Researcher: The target is an antitoxin from unclassified Chloroflexota: MTGEDFDELVKLLRDLRRKTGILAELFPVVSLWQREFTSEQKRAIKDVDEAWEKFHQKARVLGGLVD

The starting binder is a nanobody: QVQLQESGGGSVQAGGSLRLSCVASGSSFIILNADWYRQAPGKQRELVAGISLGGRTTYGDFVKGRFTISRDNAKNTVYLQMDSLKPEDTAVYYCAAPILYLDASLRYYWGHGTQVTVSS

Here is the predicted structure of the unmutated complex.
Amino acid sequence: MTGEDFDELVKLLRDLRRKTGILAELFPVVSLWQREFTSEQKRAIKDVDEAWEKFHQKARVLGGLVD
Amino acid sequence: QVQLQESGGGSVQAGGSLRLSCVASGSSFIILNADWYRQAPGKQRELVAGISLGGRTTYGDFVKGRFTISRDNAKNTVYLQMDSLKPEDTAVYYCAAPILYLDASLRYYWGHGTQVTVSS
Repeated sequence: MTGEDFDELVKLLRDLRRKTGILAELFPVVSLWQREFTSEQKRAIKDVDEAWEKFHQKARVLGGLVD
Repeated sequence: QVQLQESGGGSVQAGGSLRLSCVASGSSFIILNADWYRQAPGKQRELVAGISLGGRTTYGDFVKGRFTISRDNAKNTVYLQMDSLKPEDTAVYYCAAPILYLDASLRYYWGHGTQVTVSS
């Protein structure tokens, strides 16, 4: 893993942690089971899904993590 | 502690169907992206299907049209409906997911696996 690859992985992880923190504050565990989400909740879900995908794809490419 | 527990595996004839379940035990957590993987003896583990927290799905190239991933967040459960099964689908199937806790910690878990055997 190169230094640039490591810096990118750290950046993606930091972004993921920030967005999961926002999600956790907006979604007490009980309220996550609601059928209708506010616009803020929908945005937080989308942001976490996108951040996870970027992080997970990078980790797979660099380490063969899940394969 | 959270555990991912697969169930629903078993033996079926070619052309048959199975529904796998992956249940997260415990409380005070959110399952983010959940994936199903499979591994046959002597082969590398491969992605079967994934579903994001928001419900977006992905499938391995070999799966399109035959399997369907879904989730029920109220039950902390992810499903894999497998139709039109072929002998080459024989493998141990695993679920895996990153889990977010209320204290904002994030951890990735694997289930123990469930055997699927498809006879010709």

Where do they meet?

Modeller: The site is mostly helical. Binder N33, P98 and Y108 gather around target W52, while binder S52 and the backbone of L53 and G54 hydrogen-bond to target D49. Binder leucines cover target L16, T20, L23, I45 and V48. Numbering is sequential along each chain, with no antibody scheme. All structures and binding effects here are predicted by computation, not measured in a laboratory.

Researcher: Each trial edits the parent sequence, meaning the best design so far. What does I30→V do in CDR1?

Modeller: Predicted binding is greatly reduced. I30 only grazes target F27, yet with valine the binder has no reliable placement. So faint a contact does not explain why removing a methyl group costs so much.

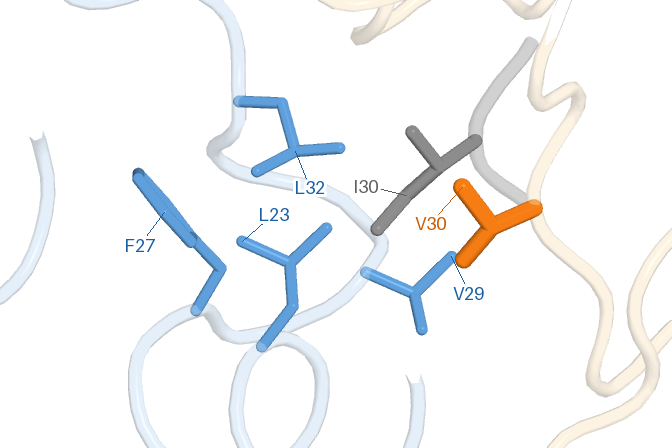
Binder edit I30→V, with the old side chain in gray, the new one in orange, and target L23, F27, V29 and L32 in blue. The close-ups each come from a single predicted structure, whose polar contacts are dashed; the discussion ignores those that don't recur across predictions.

Researcher: And L102→W, in CDR3?

Modeller: Computed binding goes down. L102 lightly brushes target A24, F27 and V29, and the tryptophan variant's pose is uncertain. This edge of the site may not accommodate a large, rigid ring.

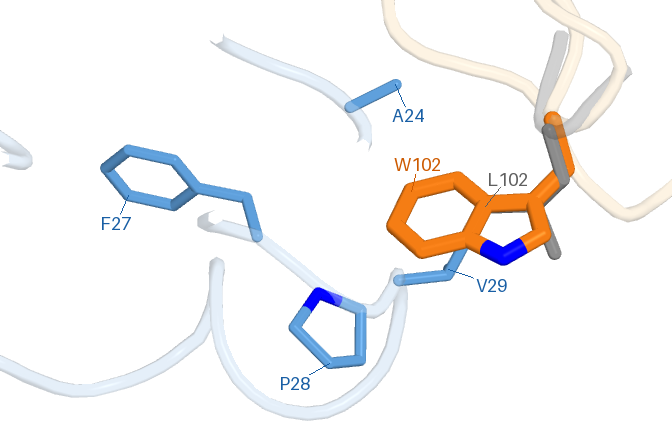
L102→W beside target A24, F27, P28 and V29.

Researcher: What about P98→Y in the same loop?

Modeller: It is predicted to impair binding. Proline rests against target W52, whereas tyrosine yields no dependable pose. Aromatic rings can stack on tryptophan, but this one may lack the room or the angle.

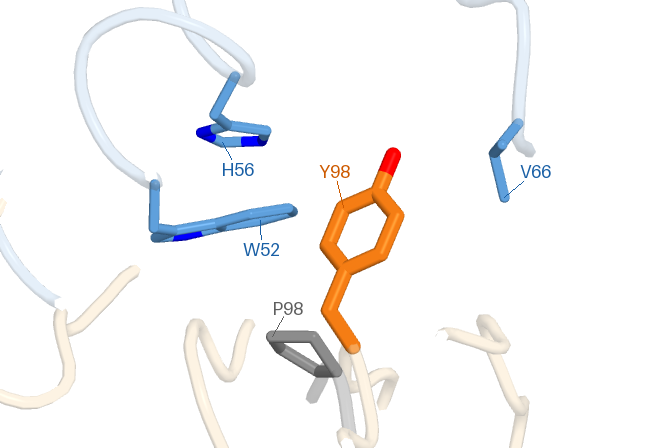
P98→Y with target W52, H56 and V66.

Researcher: How does D35→S in CDR1 fare?

Modeller: Computed binding goes down sharply. D35 makes only glancing contact with target H56, but with serine the complex becomes uncertain. Aspartate might supply a useful charge or support the binder's own shape; the contact alone cannot account for the loss.

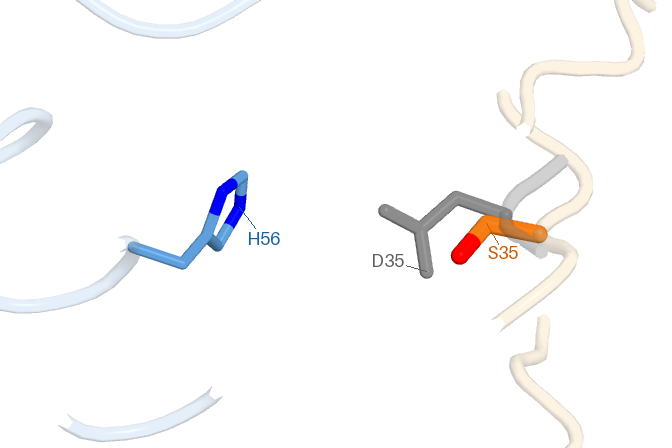
D35→S near target H56.

Researcher: What follows from L106→E in CDR3?

Modeller: It is predicted to be very harmful. L106 lies against target L16, and the glutamate variant has no convincing pose. A likely reason is the cost of stripping water from a charged group to place it against a hydrophobic surface.

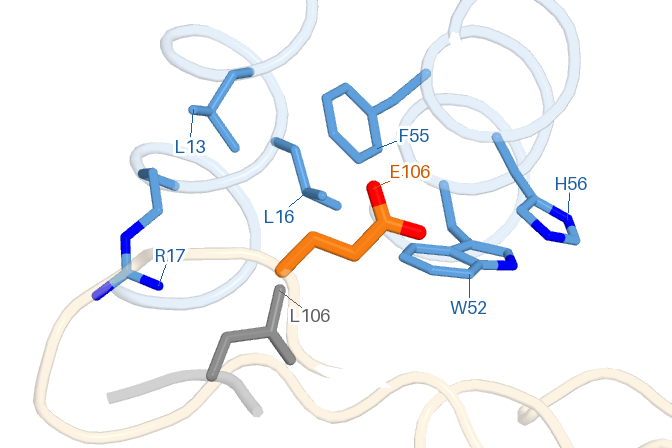
L106→E laid onto the earlier design's pose, with target L13, L16, R17 and W52.

Researcher: And S52→Y, in CDR2?

Modeller: Predicted binding is improved. Serine touches target D49 and hydrogen-bonds to it. Tyrosine gives up that bond but lies across both target D49 and E53, so broader coverage of the helix seems to outweigh the loss. Even acidic side chains have carbon stems on which a ring can rest. Y52 enters the parent sequence.

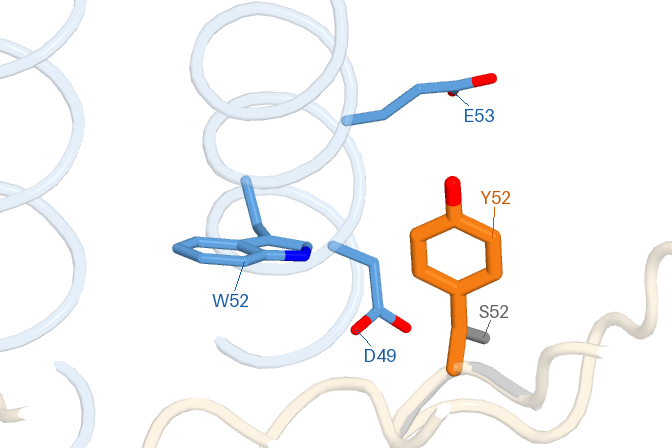
S52→Y with target D49, W52 and E53.

Researcher: What does Y52→S + Y108→F do?

Modeller: The pair is predicted to impair binding severely. Serine recovers its hydrogen bond to target D49 but loses the contact with E53. In CDR3, F108 keeps tyrosine's contact with target W52 and also reaches V66, while binder I30 parts from target L32. Undoing the previous gain probably contributes, and the effect of removing Y108's hydroxyl is not tested separately.

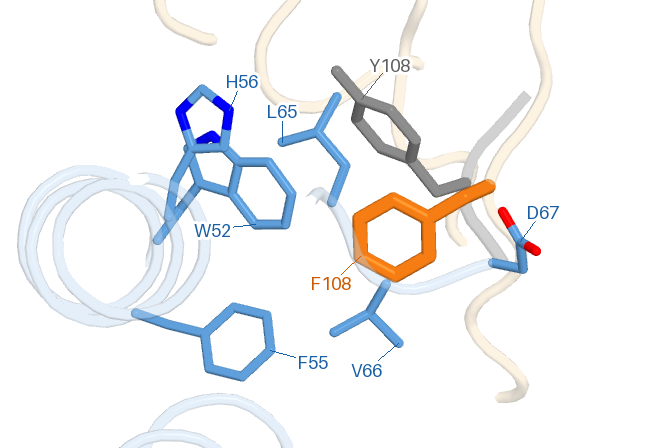
Y108→F with target W52, F55, H56, L65, V66 and D67.

Researcher: How about D35→Q + L53→Y?

Modeller: Predicted binding is much reduced. In the parent sequence, D35 skims target H56, and CDR2's L53 sits against target I45 while its backbone bonds to D49. The variant cannot be placed with confidence. Lost charge, added bulk or both could be responsible.

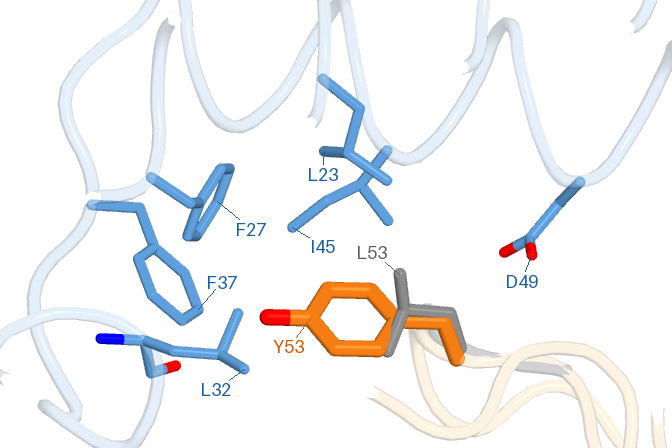
L53→Y laid onto the earlier design's pose, with target L23, F27, L32, F37, I45 and D49.

Researcher: And N33→H + P98→L, in CDR1 and CDR3?

Modeller: Computed binding goes up. Histidine, like asparagine before it, both touches and hydrogen-bonds to target W52, and leucine takes over proline's contact with that residue. The differences appear elsewhere. Binder L32 meets target T20, and in the framework Y37 gains a hydrogen bond to target H56 and L47 reaches target R60. Binder I30 and L100 both leave target L23.

A new fit around the tryptophan may shift the binder enough to engage its framework. Neither edit can be credited alone, and both join the parent sequence.

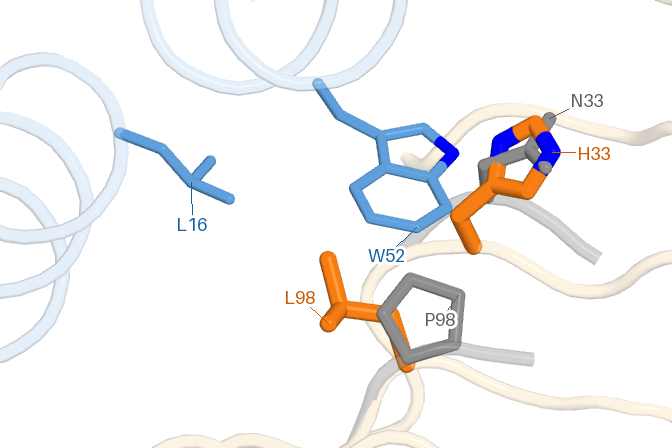
N33→H + P98→L with target L16 and W52.

Researcher: What happens with L106→I?

Modeller: Predicted binding is essentially unchanged. Leucine now contacts target L16 and T20; isoleucine keeps both and adds R17. The similar hydrophobic side chains appear interchangeable, and the extra contact brings no clear benefit. The parent sequence keeps L106.

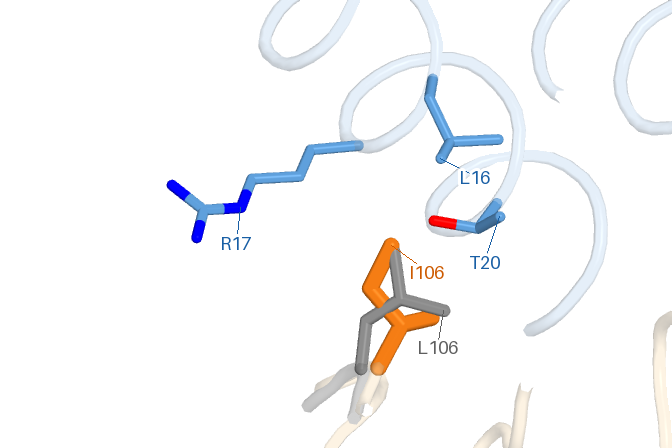
L106→I with target L16, R17 and T20.

Researcher: And L106→K?

Modeller: Computed binding goes down steeply. Leucine's fit against target L16 and T20 gives way to an uncertain pose. Nearby target R17 might repel lysine, but glutamate also fares badly, so the simpler inference is that this patch disfavors either charge.

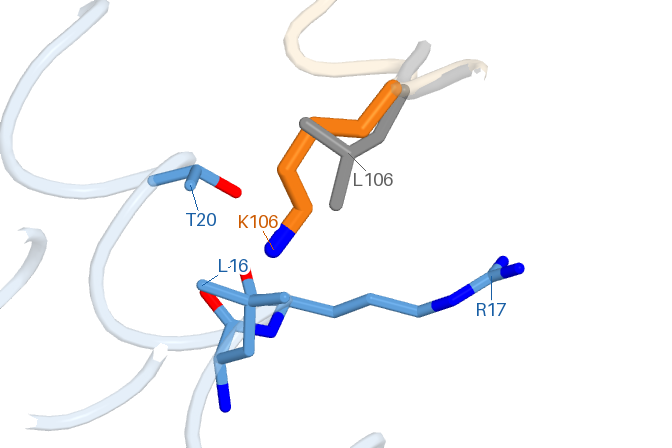
L106→K laid onto the earlier design's pose, with target L16, R17 and T20.

Researcher: What does I30→N do?

Modeller: It is predicted to be helpful. Asparagine keeps isoleucine's contact with L32 in a target loop. Elsewhere, binder L47 gains contact with target H56, and binder L53 with target L23. Smaller size alone is an unlikely explanation, given valine's result in an earlier parent sequence. Asparagine may favor a different CDR1 shape, though its own contact does not show why. N30 is carried forward.

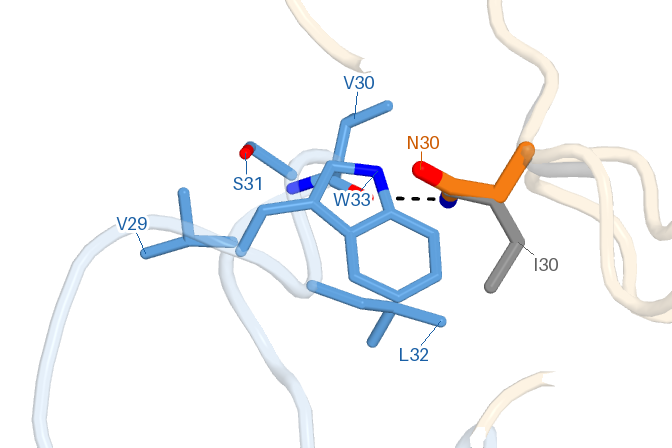
I30→N beside target V29, V30, S31, L32 and W33.

Researcher: How does D35→Y + R56→K turn out?

Modeller: Predicted binding is strongly reduced. D35 sits at the fringe of target W52 and H56, and CDR2's R56 forms a salt bridge with target E53. With both replaced, no reliable pose emerges. Tyrosine could crowd the helix, or the shorter lysine could pair less well with the glutamate; the trial cannot separate these.

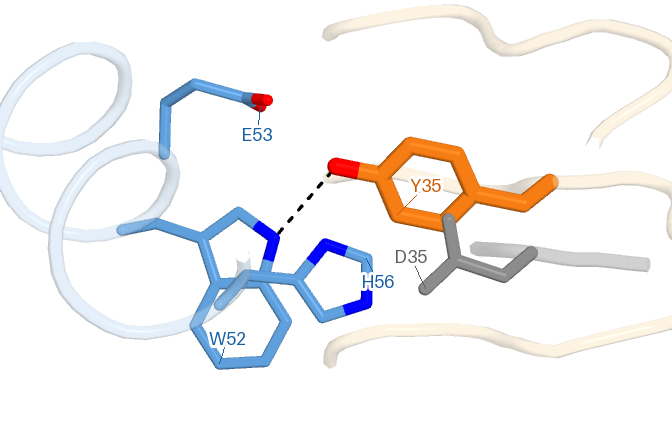
D35→Y with target W52, E53 and H56.

Researcher: What about L53→R?

Modeller: This edit is predicted to be highly harmful. L53 nestles among target L23, L32 and I45, with its backbone bonded to D49. The arginine variant has no trustworthy placement, plausibly because a long, charged side chain suits that hydrophobic cluster poorly.

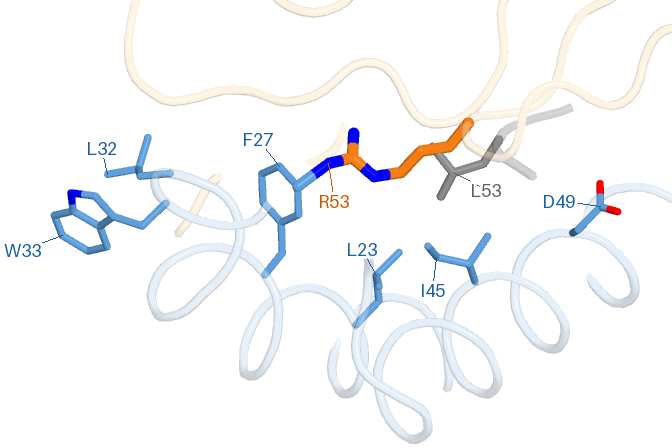
L53→R with target L23, F27, L32, W33, I45 and D49.

Researcher: And D35→T?

Modeller: Computed binding goes down. Aspartate brushes target W52 and H56, while threonine brushes only H56, and binder L47 loses its contact with that histidine. Removing the charge or adding a branch near the backbone may disturb the neighboring framework contact.

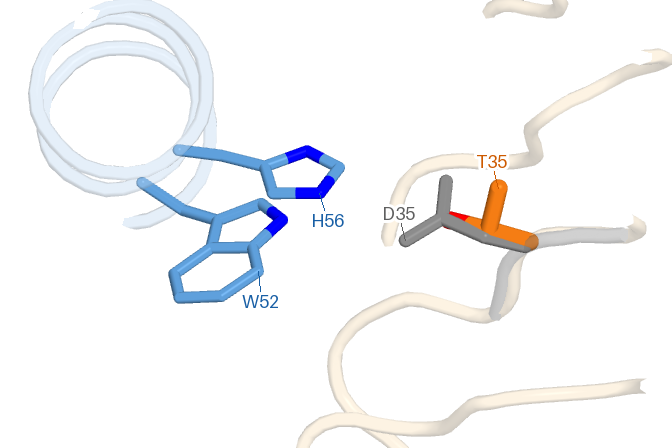
D35→T with target W52 and H56.

Researcher: What does D35→E do?

Modeller: It is predicted to impair binding. Glutamate keeps the charge and replaces aspartate's faint contacts with a hydrogen bond to target H56, but binder L47 again separates from that residue. Charge alone is apparently not enough, and a new hydrogen bond need not repay disturbed packing.

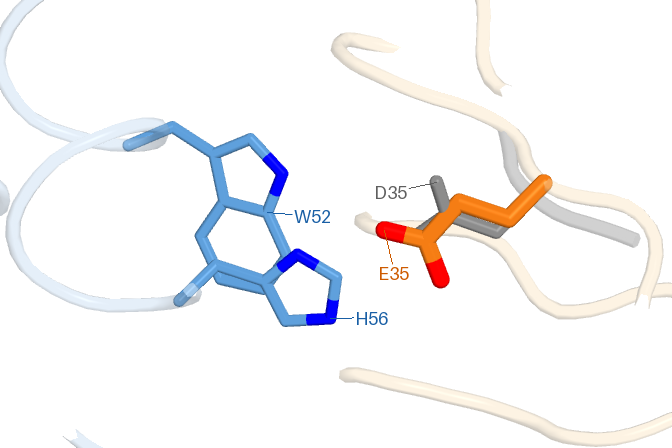
D35→E with target W52 and H56.

Researcher: And L106→Y?

Modeller: Predicted binding is reduced. Tyrosine retains leucine's contacts with target L16 and T20 and adds R17, just as isoleucine does. Here, however, binder L47 leaves target H56 and binder Y52 leaves target W52. The larger ring may nudge the binder out of its fit elsewhere.

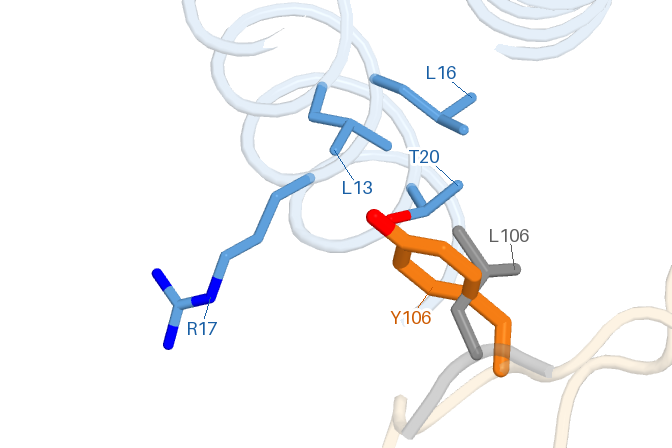
L106→Y with target L13, L16, R17 and T20.

Researcher: Which design is best overall?

Modeller: The one carrying I30→N + N33→H + S52→Y + P98→L. Its predicted binding is greatly improved over the start, and its interface is modelled with confidence. Its sequence is: QVQLQESGGGSVQAGGSLRLSCVASGSSFNILHADWYRQAPGKQRELVAGIYLGGRTTYGDFVKGRFTISRDNAKNTVYLQMDSLKPEDTAVYYCAALILYLDASLRYYWGHGTQVTVSS

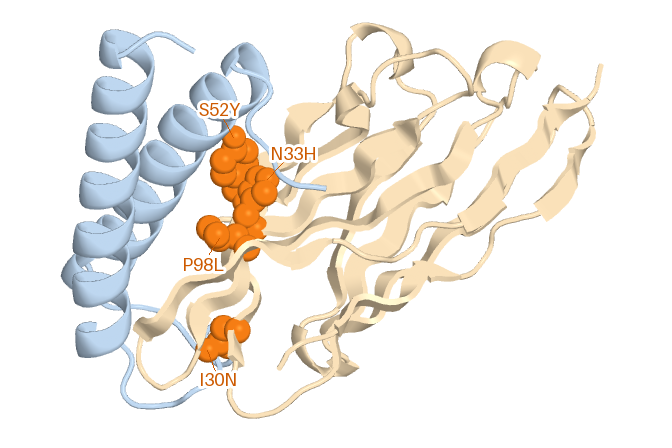
The whole final complex, with the target in pale blue, the binder in pale orange, and side chains that differ from the start as orange spheres.

Researcher: What does this target want from a binder?

Modeller: The predictions favor surrounding target W52 with binder H33, Y52, L98 and Y108, combining rings, an aliphatic side chain and a hydrogen bond. They favor leucine at binder 53 for the cluster of target L23, L32 and I45, and leucine or isoleucine at binder 106 against target L16 and T20. Among the residues tried, asparagine does best at binder 30 and aspartate at binder 35, although their direct contacts are modest.

Polar contacts complete the modelled interface. The CDR2 backbone bonds to target D49, binder R56 and R45 pair with target E53 and D67 respectively, binder Y37 bonds to target H56, and binder W110 to the backbone of target V66.

On the binder, the predictions argue against either charge at 106, arginine at 53, tyrosine at 98 or 106, tryptophan at 102, valine at 30 and replacing D35. They favor added bulk only at selected positions, such as 52, and give reason for caution even where a side chain makes little contact with the target.